The target is the probable chemoreceptor glutamine deamidase CheD from Bacillota.

Target sequence: MSSDDIRVGIADYKIGQAPHRIMTVGLGSCIGTIIYDEKSKVGGLSHIMLPDSKPFSAKSDVNPAKFADTAIPLMYQQLKRRVPNGRFKAKVVGGANMFSFKSATSGTGNIGQRNAEAVMEVLKELRIPVVASHTGGNSGRTMIVDLDDFTCMVRIVHQDVIYI

Starting antibody Fv, with heavy (HC) and light (LC) chains each numbered sequentially: VH: QVQLVQSGAEVKKPGASVKVSCKASGYDINDYLMNWVRQAPGQGLEWMGWILPVYGDTDYAQKVQGRVTMTADTSTSTAYMDLRSLRSDDTAVYYCARLNHLDAHVYMDVWGQGTTVTVSS VL: DIVMTQTPLSLSVTPGQPASISCKSSQSVYDSGRGQQLYWYLQKPGQPPQLLIYEASNRYSGVPDRFSGSGSGTDFTLKISRVEAEDVGIYYCMQLFQLPLTFGQGTKVEIK

Folding the sequences together gives this model.
């Protein structure tokens, strides 16, 4: 883990550029989303926790970086300001079902799926193509993106590293 | 500081109901599962069920299925456990405990102080 | 239901000496995505349980390094390398592999 890596915490997003890597750890039911422009080598990485901000709209201190429907548009807006003529693409990682317990029949095991579906729907509405994804399953993940070529390393708990 | 603070002790007769509250501070109750665990006098720990406050989804232990309802009021950051048709063997300390599921790990880390419920004739 | 069996049920330990507690589950608690779903808790007198070890071998934040967990599948061990006065209480193992969540019967640790 390099000291010059850009680290994105839970319920946050950050924008960076080459030659840095940008990363987020601890993707259980949460989703990491990188939106990037290949030519400028600028990308933003979001780590959302919940799909929909609308049930929380009455609260005064809601963090928009927590939700798919607010974090992703806000990050994209900042990316467009930084690279107005960018051709943006996305990669999506996470959304594990951390509660796929035997005998559980409730919707509690669907949080990861709800998050992944929300992120995909927001990206579709923004017309940002998703060129790779590694979502679902029951394993936690770490997402590390090289901002030079946007190779995305996915470190999967109890499994080998993959690249997407 | 993350904290779970429970309502005070209750004394009930058989057949009555009890509703225990668990108020969360220092974190957003919607981000975590809330478990309820009880401990009869001199006995071990028994899981009763859990709720996901953000959606209201629940799972209950079979032993209490049909007698228990777990709810949450997200506006007050408070979870509730309502146990009906009380019997003397429901005498216990009742704990709430949050369960992390957001990162690569799942664990119950923060517990309330406990609520003593005594069921006697 | 997964039965968690602890041995011994009671320990009396001279201060500064090691202690070891065994927990056996009636079936494997290994999950392919979440690892060994075995947890250790300490309940000090008059207090709620507190998490010591998660996923069999990881110390929870703030837990002293004299506590260590090991094991896999059905056989797990909690070790205290040097027992101190504040370690007195009842130790529970718990599984998070399937519902209902279940605990061992507890191991009472005392200083003699």
């Amino acid at each position: 883990m390099s000291s010059d890596d850009i680290r994105v915490g839970i319920a946050d997003y950050k924008i960076g550029q080459a030659p840095h890597r940008i990363m987020t750890v601890g993707l259980g039911s949460c989703i990491g989303t990188i939106i990037y422009d290949e030519k400028s080598k600028v990308g933003g990485l979001s780590h959302i926790m919940l799909p929909d901000s609308k049930p929380f709209s009455a609260k005064s201190d809601v963090n928009p970086a927590k939700f798919a429907d607010t974090a992703i548009p806000l990050m994209y807006q900042q990316l467009k300001r930084r690279v107005p003529n960018g051709r943006f693409k996305a990669k999506v990682v996470g959304g594990a079902n951390m509660f796929s317990f035997k005998s559980a029949t409730s919707g509690t095991g669907n949080i990861g799926q709800r998050n992944a579906e929300a992120v995909m729907e927001v990206l579709k509405e923004l017309r940002i193509p998703v060129v790779a994804s590694h979502t679902g399953g029951n394993s936690g993940r770490t997402m590390i993106v090289d901002l030079d070529d946007f190779t995305c390393m996915v470190r999967i708990v109890h499994q080998d590293v993959i690249y997407i | 500081q993350v904290q779970l603070v429970q309502s005070g002790a209750e004394v009930k007769k058989p057949g009555a109901s009890v509703k225990v509250s668990c108020k969360a501070s220092g974190y957003d109750i919607n981000d975590y599962l809330m478990n309820w665990v009880r401990q009869a006098p001199g006995q071990g720990l028994e899981w009763m069920g859990w709720i996901l406050p953000v959606y209201g989804d629940t799972d209950y232990a079979q032993k209490v299925q049909g007698r228990v309802t777990m709810t949450a009021d997200t506006s007050t950051s408070t979870a509730y456990m309502d146990l009906r048709s009380l019997r003397s063997d429901d005498t216990a300390v009742y704990y709430c405990a949050r369960l992390n599921h957001l990162d690569a790990h799942v664990y119950m880390d923060v517990w309330g102080q406990g609520t003593t419920v005594t069921v006697s004739s | 239901d997964i039965v968690m069996t602890q041995t011994p049920l009671s320990l009396s330990v001279t201060p500064g000496q090691p202690a070891s507690i065994s927990c056996k589950s009636s079936q494997s608690v290994y999950d392919s995505g979440r690892g060994q779903q075995l947890y250790w808790y300490l309940q000090k007198p008059g207090q709620p349980p507190q998490l010591l070890i998660y996923e069999a071998s990881n110390r929870y934040s703030g837990v002293p390094d004299r506590f260590s967990g090991s094991g896999s599948g059905t056989d797990f061990t909690l070790k205290i390398s040097r027992v101190e006065a504040e370690d007195v209480g009842i130790y529970y193992c718990m599984q998070l592999f399937q519902l209902p969540l279940t605990f061992g019967q507890g191991t009472k640790v005392e200083i003699k």

All structures and binding outcomes here are computed predictions, not laboratory measurements.

## Variant 1: HC N30->Y

Problem: HC N30 rests against target F56. Would tyrosine compromise the binder's hold?

Solution: Yes, the predicted hold loosens, so the starting design remains the baseline. Tyrosine adds target L50 and P55, but HC V54 loses target L50 and HC H101 loses target I111. The ring may gain at their expense.

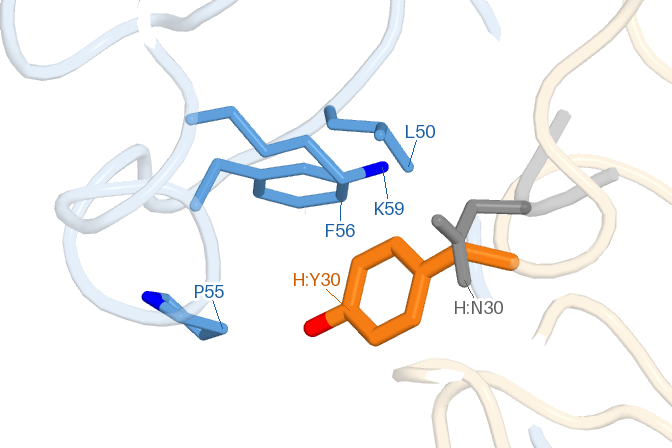
HC N30->Y near target L50, P55 and F56, with the old side chain gray, the new one orange and target residues blue. Dashes in these pictures mark polar contacts in a single prediction; the discussion ignores those that don't recur across predictions.

## Variant 2: HC L102->F

Problem: In CDR-H3, HC L102 touches target I10, C30 and M49 and shares a backbone hydrogen bond with G28. Would skipping phenylalanine mean missing a better binder?

Solution: Yes, predicted binding improves, and this becomes the baseline. Phenylalanine keeps all those contacts except target C30. Its larger ring probably fills this hydrophobic patch better.

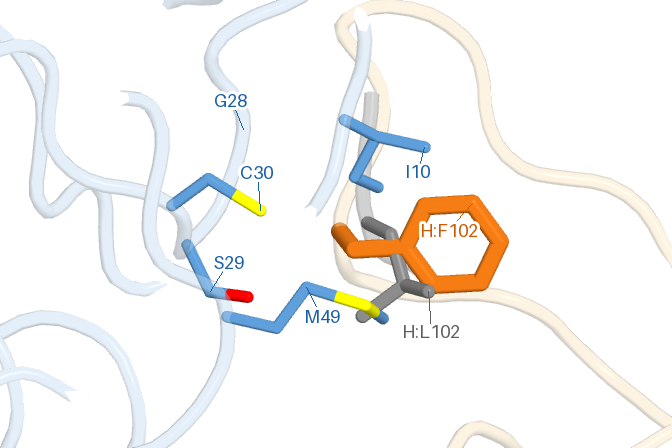
HC L102->F among target I10, G28, C30 and M49.

## Variant 3: HC H101->Q/D103->T

Problem: HC H101 hydrogen-bonds to target S29 and lies against F99 and I111, while HC D103 only grazes the target. Does this pair of mutations disrupt association?

Solution: Yes, modelled association weakens. Glutamine keeps the packing but loses the hydrogen bond between the histidine and target S29 side chains, and threonine remains peripheral. That bond may matter, though neither mutation is isolated.

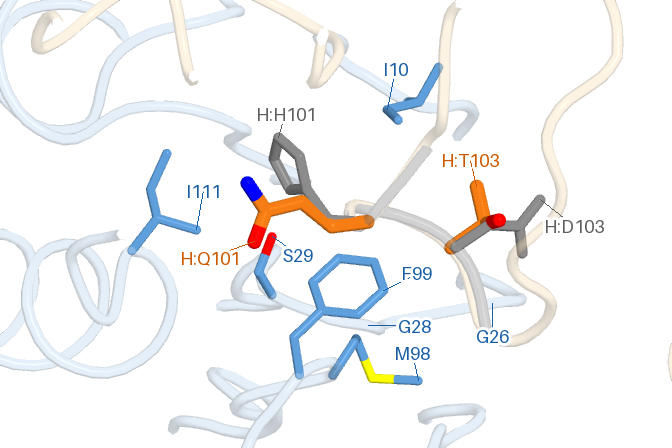
HC H101->Q/D103->T near target G26, S29, F99 and I111.

## Variant 4: HC V54->Y/Y55->R

Problem: In CDR-H2, HC V54 touches target L50 and F56, and HC Y55 leans on target R114. How do these mutations change binding?

Solution: They sharply erode predicted binding. The new tyrosine reaches more of the target, but arginine puts a positive charge beside target R114, and HC H101 loses bonds to target S29. Charge repulsion and crowding are both plausible causes.

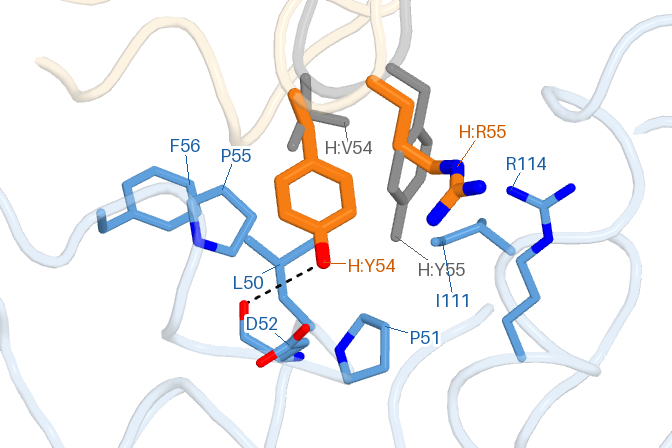
HC V54->Y/Y55->R beside target L50, F56 and R114.

## Variant 5: HC H101->D

Problem: HC H101 engages target S29, F99 and I111. Would aspartate loosen the hold?

Solution: Yes, the predicted loss is large. Aspartate still bonds to target S29, but their backbones no longer pair and the I111 contact disappears. HC F102 also loses its bond to target G28. A short, charged side chain probably seats this loop poorly.

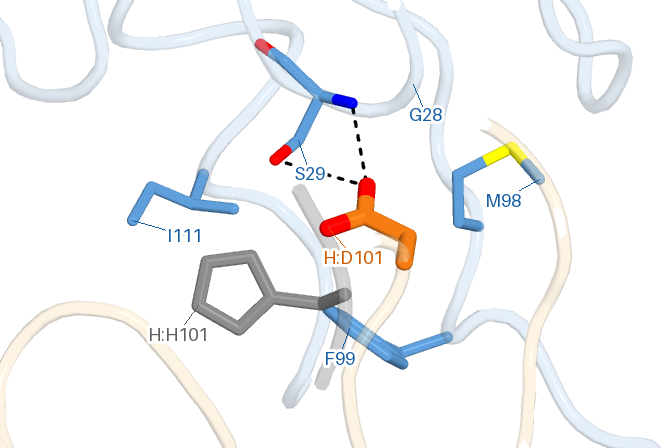
HC H101->D near target G28, S29, F99 and I111.

## Variant 6: HC N30->Y

Problem: HC N30 still touches target F56 in the baseline carrying HC F102. Would passing over tyrosine here mean missing a better binder?

Solution: No, predicted binding declines steeply. Tyrosine contacts target L50 and F56 while HC V54 loses both, suggesting competition for the patch in this background.

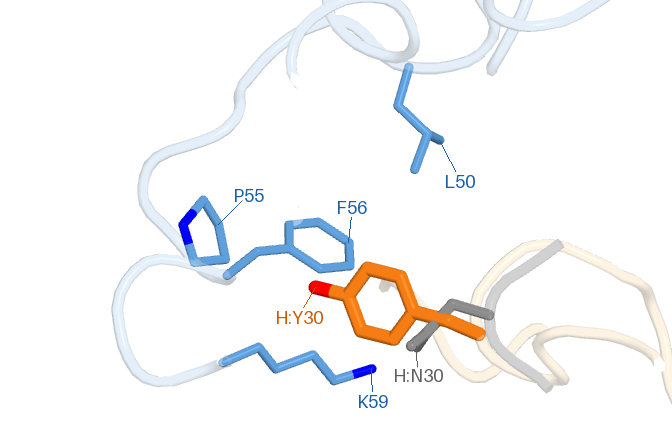
HC N30->Y beside target L50, P55 and F56.

## Variant 7: HC D103->Y/V106->L

Problem: HC D103 skims target G26, G28 and M98, and HC V106 sits against target M98 and F99. Do these larger side chains disrupt association?

Solution: No, predicted association is about the same, and the baseline stays. Tyrosine reaches target I10 and leucine keeps valine's partners. HC D57 trades its salt bridge with target R114 for hydrogen bonds to T108, so gains and losses may cancel.

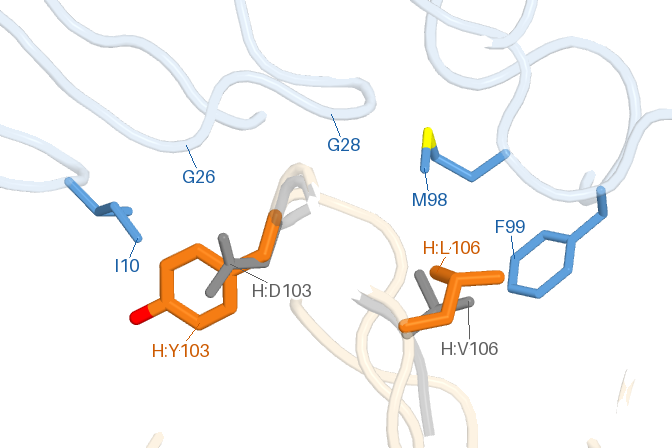
HC D103->Y/V106->L near target I10, M98 and F99.

## Variant 8: HC I29->L/F102->P

Problem: HC I29 has no stable target contact, while HC F102 engages target I10, M49 and G28. What does this pair do to binding?

Solution: It greatly weakens predicted binding. Leucine stays off the interface and proline keeps phenylalanine's partners, but HC H101 loses its backbone pairing with target S29. Proline's constrained backbone may distort the loop, although leucine could contribute.

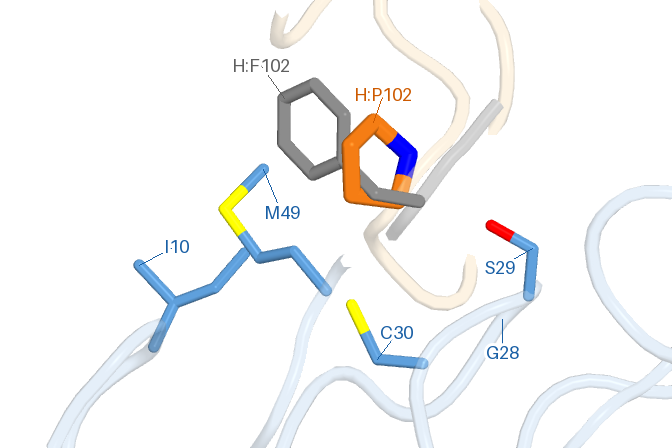
HC F102->P among target I10, G28, S29 and M49.

## Variant 9: LC S32->Q

Problem: In the baseline, LC S32 of CDR-L1 only brushes target N138 and H158. Would glutamine compromise the hold?

Solution: Unlikely; the predicted hold hardly changes, and serine stays. Glutamine merely grazes target H158, so this position probably contributes little.

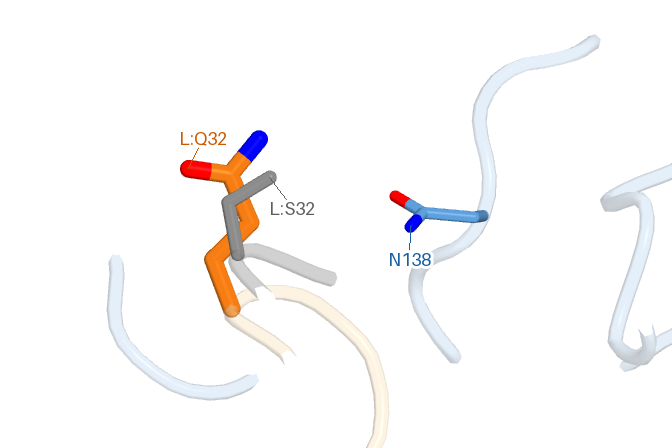
LC S32->Q near target N138.

## Variant 10: HC L33->R/V106->I

Problem: HC L33 touches target F99 and T108, and HC V106 touches target M98 and F99. Would dropping this variant mean missing a better binder?

Solution: No, predicted binding declines. Isoleucine preserves valine's contacts, but arginine keeps only target F99, and HC D57 loses its salt bridge to target R114. A charge may sit poorly on this hydrophobic surface, though the two mutations' effects cannot be separated.

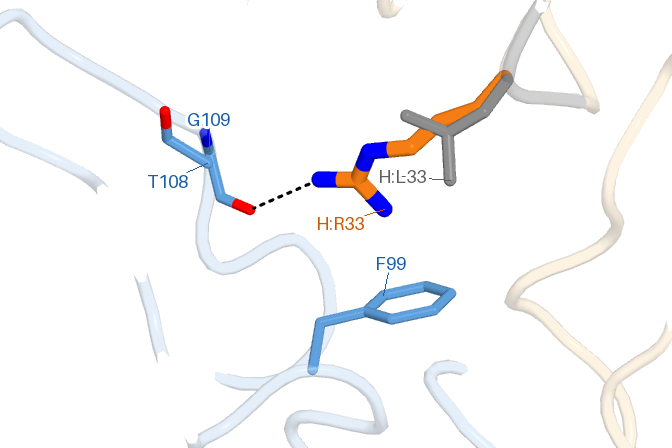
HC L33->R beside target F99, T108 and G109.

## Variant 11: HC D57->E/D103->S

Problem: HC D57 hydrogen-bonds to target G107 and forms a salt bridge with R114, while HC D103 makes only glancing contact. Does this pair disrupt association?

Solution: No, predicted association strengthens, and both mutations join the baseline. Glutamate keeps only the salt bridge, and serine stays peripheral. Nearby, HC A104 gains a backbone hydrogen bond with target G26, and HC F102 meets target C30. CDR-H3 may settle more snugly, but neither mutation can take sole credit.

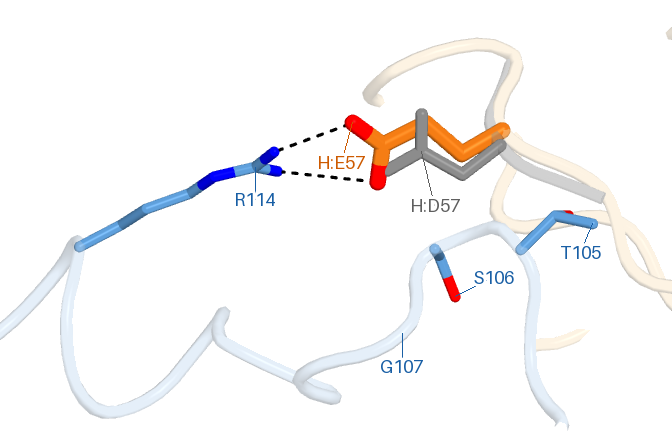
HC D57->E near target G107 and R114.

## Variant 12: HC H101->S/LC L99->F

Problem: HC H101 holds target S29, F99 and I111. In CDR-L3, LC L99 touches target F101 and A104 and hydrogen-bonds to target S103. How does binding respond to replacing both?

Solution: Predicted binding falls sharply. The modelled complex is too uncertain for its contacts to explain why.

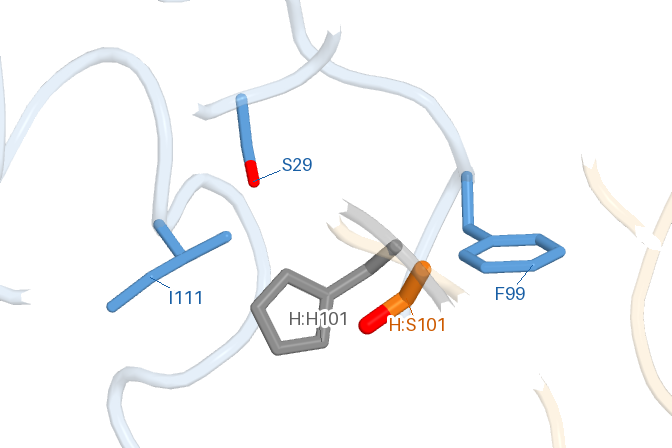
HC H101->S with target S29, F99 and I111.

## Variant 13: HC N30->D/S103->T

Problem: HC N30 touches target F56, and HC S103 skims target G26 to G28 and M98. Would these mutations compromise the hold?

Solution: Unlikely; the predicted hold is about the same, so the baseline stands. Aspartate keeps target F56 and adds a salt bridge to K59, while threonine makes little contact. The bridge may only repay the cost of shedding water.

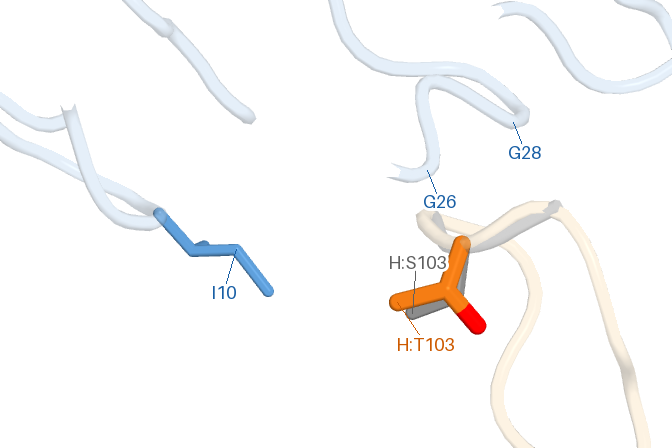
HC S103->T near target I10, G26 and G28.

## Variant 14: HC F102->R

Problem: HC F102 nestles against target I10, C30 and M49 and bonds to G28. Would leaving arginine out mean missing a better binder?

Solution: No, predicted binding is far weaker. Arginine hydrogen-bonds to target S29 and M49 but loses I10. HC H101 loses bonds to target S29, and HC A104 its bond to target G26. The long, charged side chain probably disturbs the loop's fit.

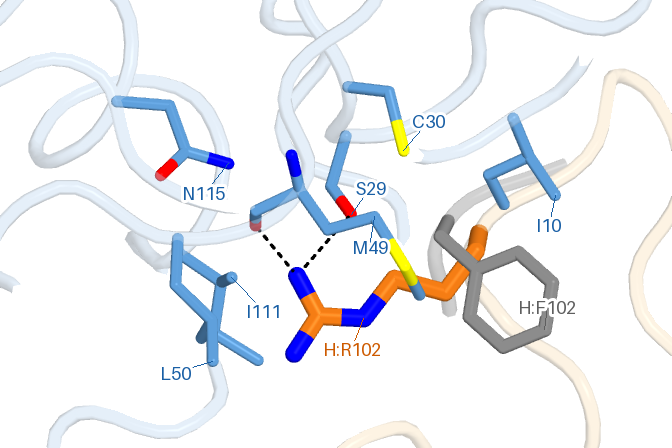
HC F102->R among target I10, S29, C30 and M49.

## Variant 15: HC N30->Y/M34->I

Problem: In CDR-H1, HC N30 contacts target F56, while HC M34 has no lasting target contact. Does this pair disrupt association?

Solution: No, predicted association improves, and both mutations are kept. Tyrosine touches target L50, F56 and K59, this time without costing HC V54 its contacts. Isoleucine stays off the interface. It may help accommodate the ring, but so may the inherited HC D57->E/D103->S.

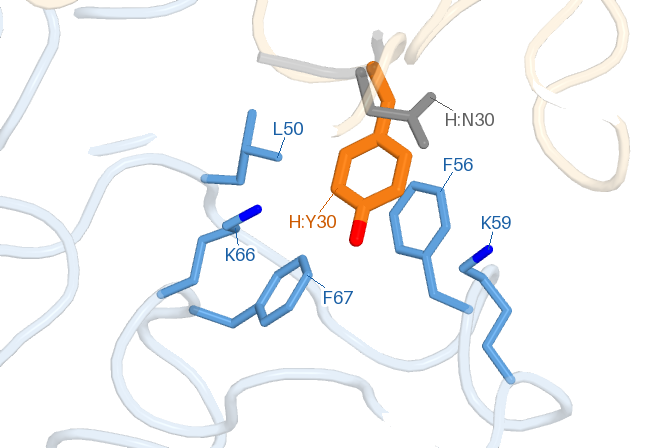
HC N30->Y beside target L50, F56 and K59.

## What CheD wants from a binder

The best design is variant 15, carrying HC N30->Y/M34->I/D57->E/L102->F/D103->S. It is predicted to bind far better than the start, with a confidently modelled interface.

Final sequence: VH: QVQLVQSGAEVKKPGASVKVSCKASGYDIYDYLINWVRQAPGQGLEWMGWILPVYGETDYAQKVQGRVTMTADTSTSTAYMDLRSLRSDDTAVYYCARLNHFSAHVYMDVWGQGTTVTVSS VL: DIVMTQTPLSLSVTPGQPASISCKSSQSVYDSGRGQQLYWYLQKPGQPPQLLIYEASNRYSGVPDRFSGSGSGTDFTLKISRVEAEDVGIYYCMQLFQLPLTFGQGTKVEIK

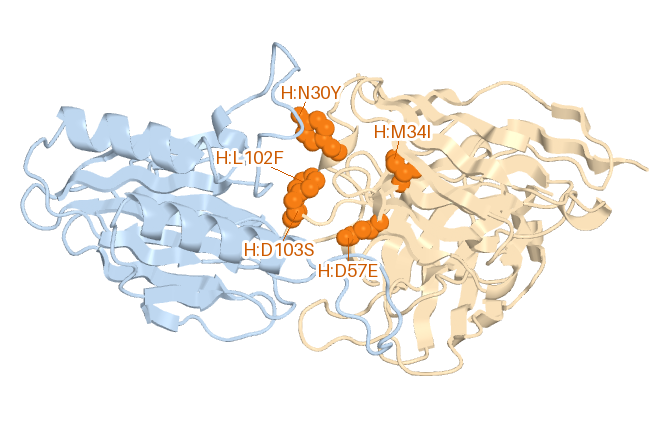
The final complex, with the target pale blue, the binder pale orange and side chains that differ from the start as orange spheres.

The predictions favor a CDR-H3 whose backbone pairs with target G26, G28 and S29. Histidine suits HC 101, combining hydrogen bonding with packing, and phenylalanine suits HC 102, against target I10, C30 and M49. Hydrophobic HC L33, HC W50 and HC V106 cover target F99. Acidic HC E57 pairs with target R114, as HC D28 and HC D31 do with target K66.

HC 103 and LC 32 appear more tolerant. Tyrosine at HC 30 depends on context, and is favored only in the variant where HC V54 keeps its contacts. The predictions argue against replacing HC H101, placing arginine or probably proline at HC 102, and bringing positive charge close to target R114. Above all, they favor keeping the CDR-H3 backbone bonds intact over adding contacts elsewhere.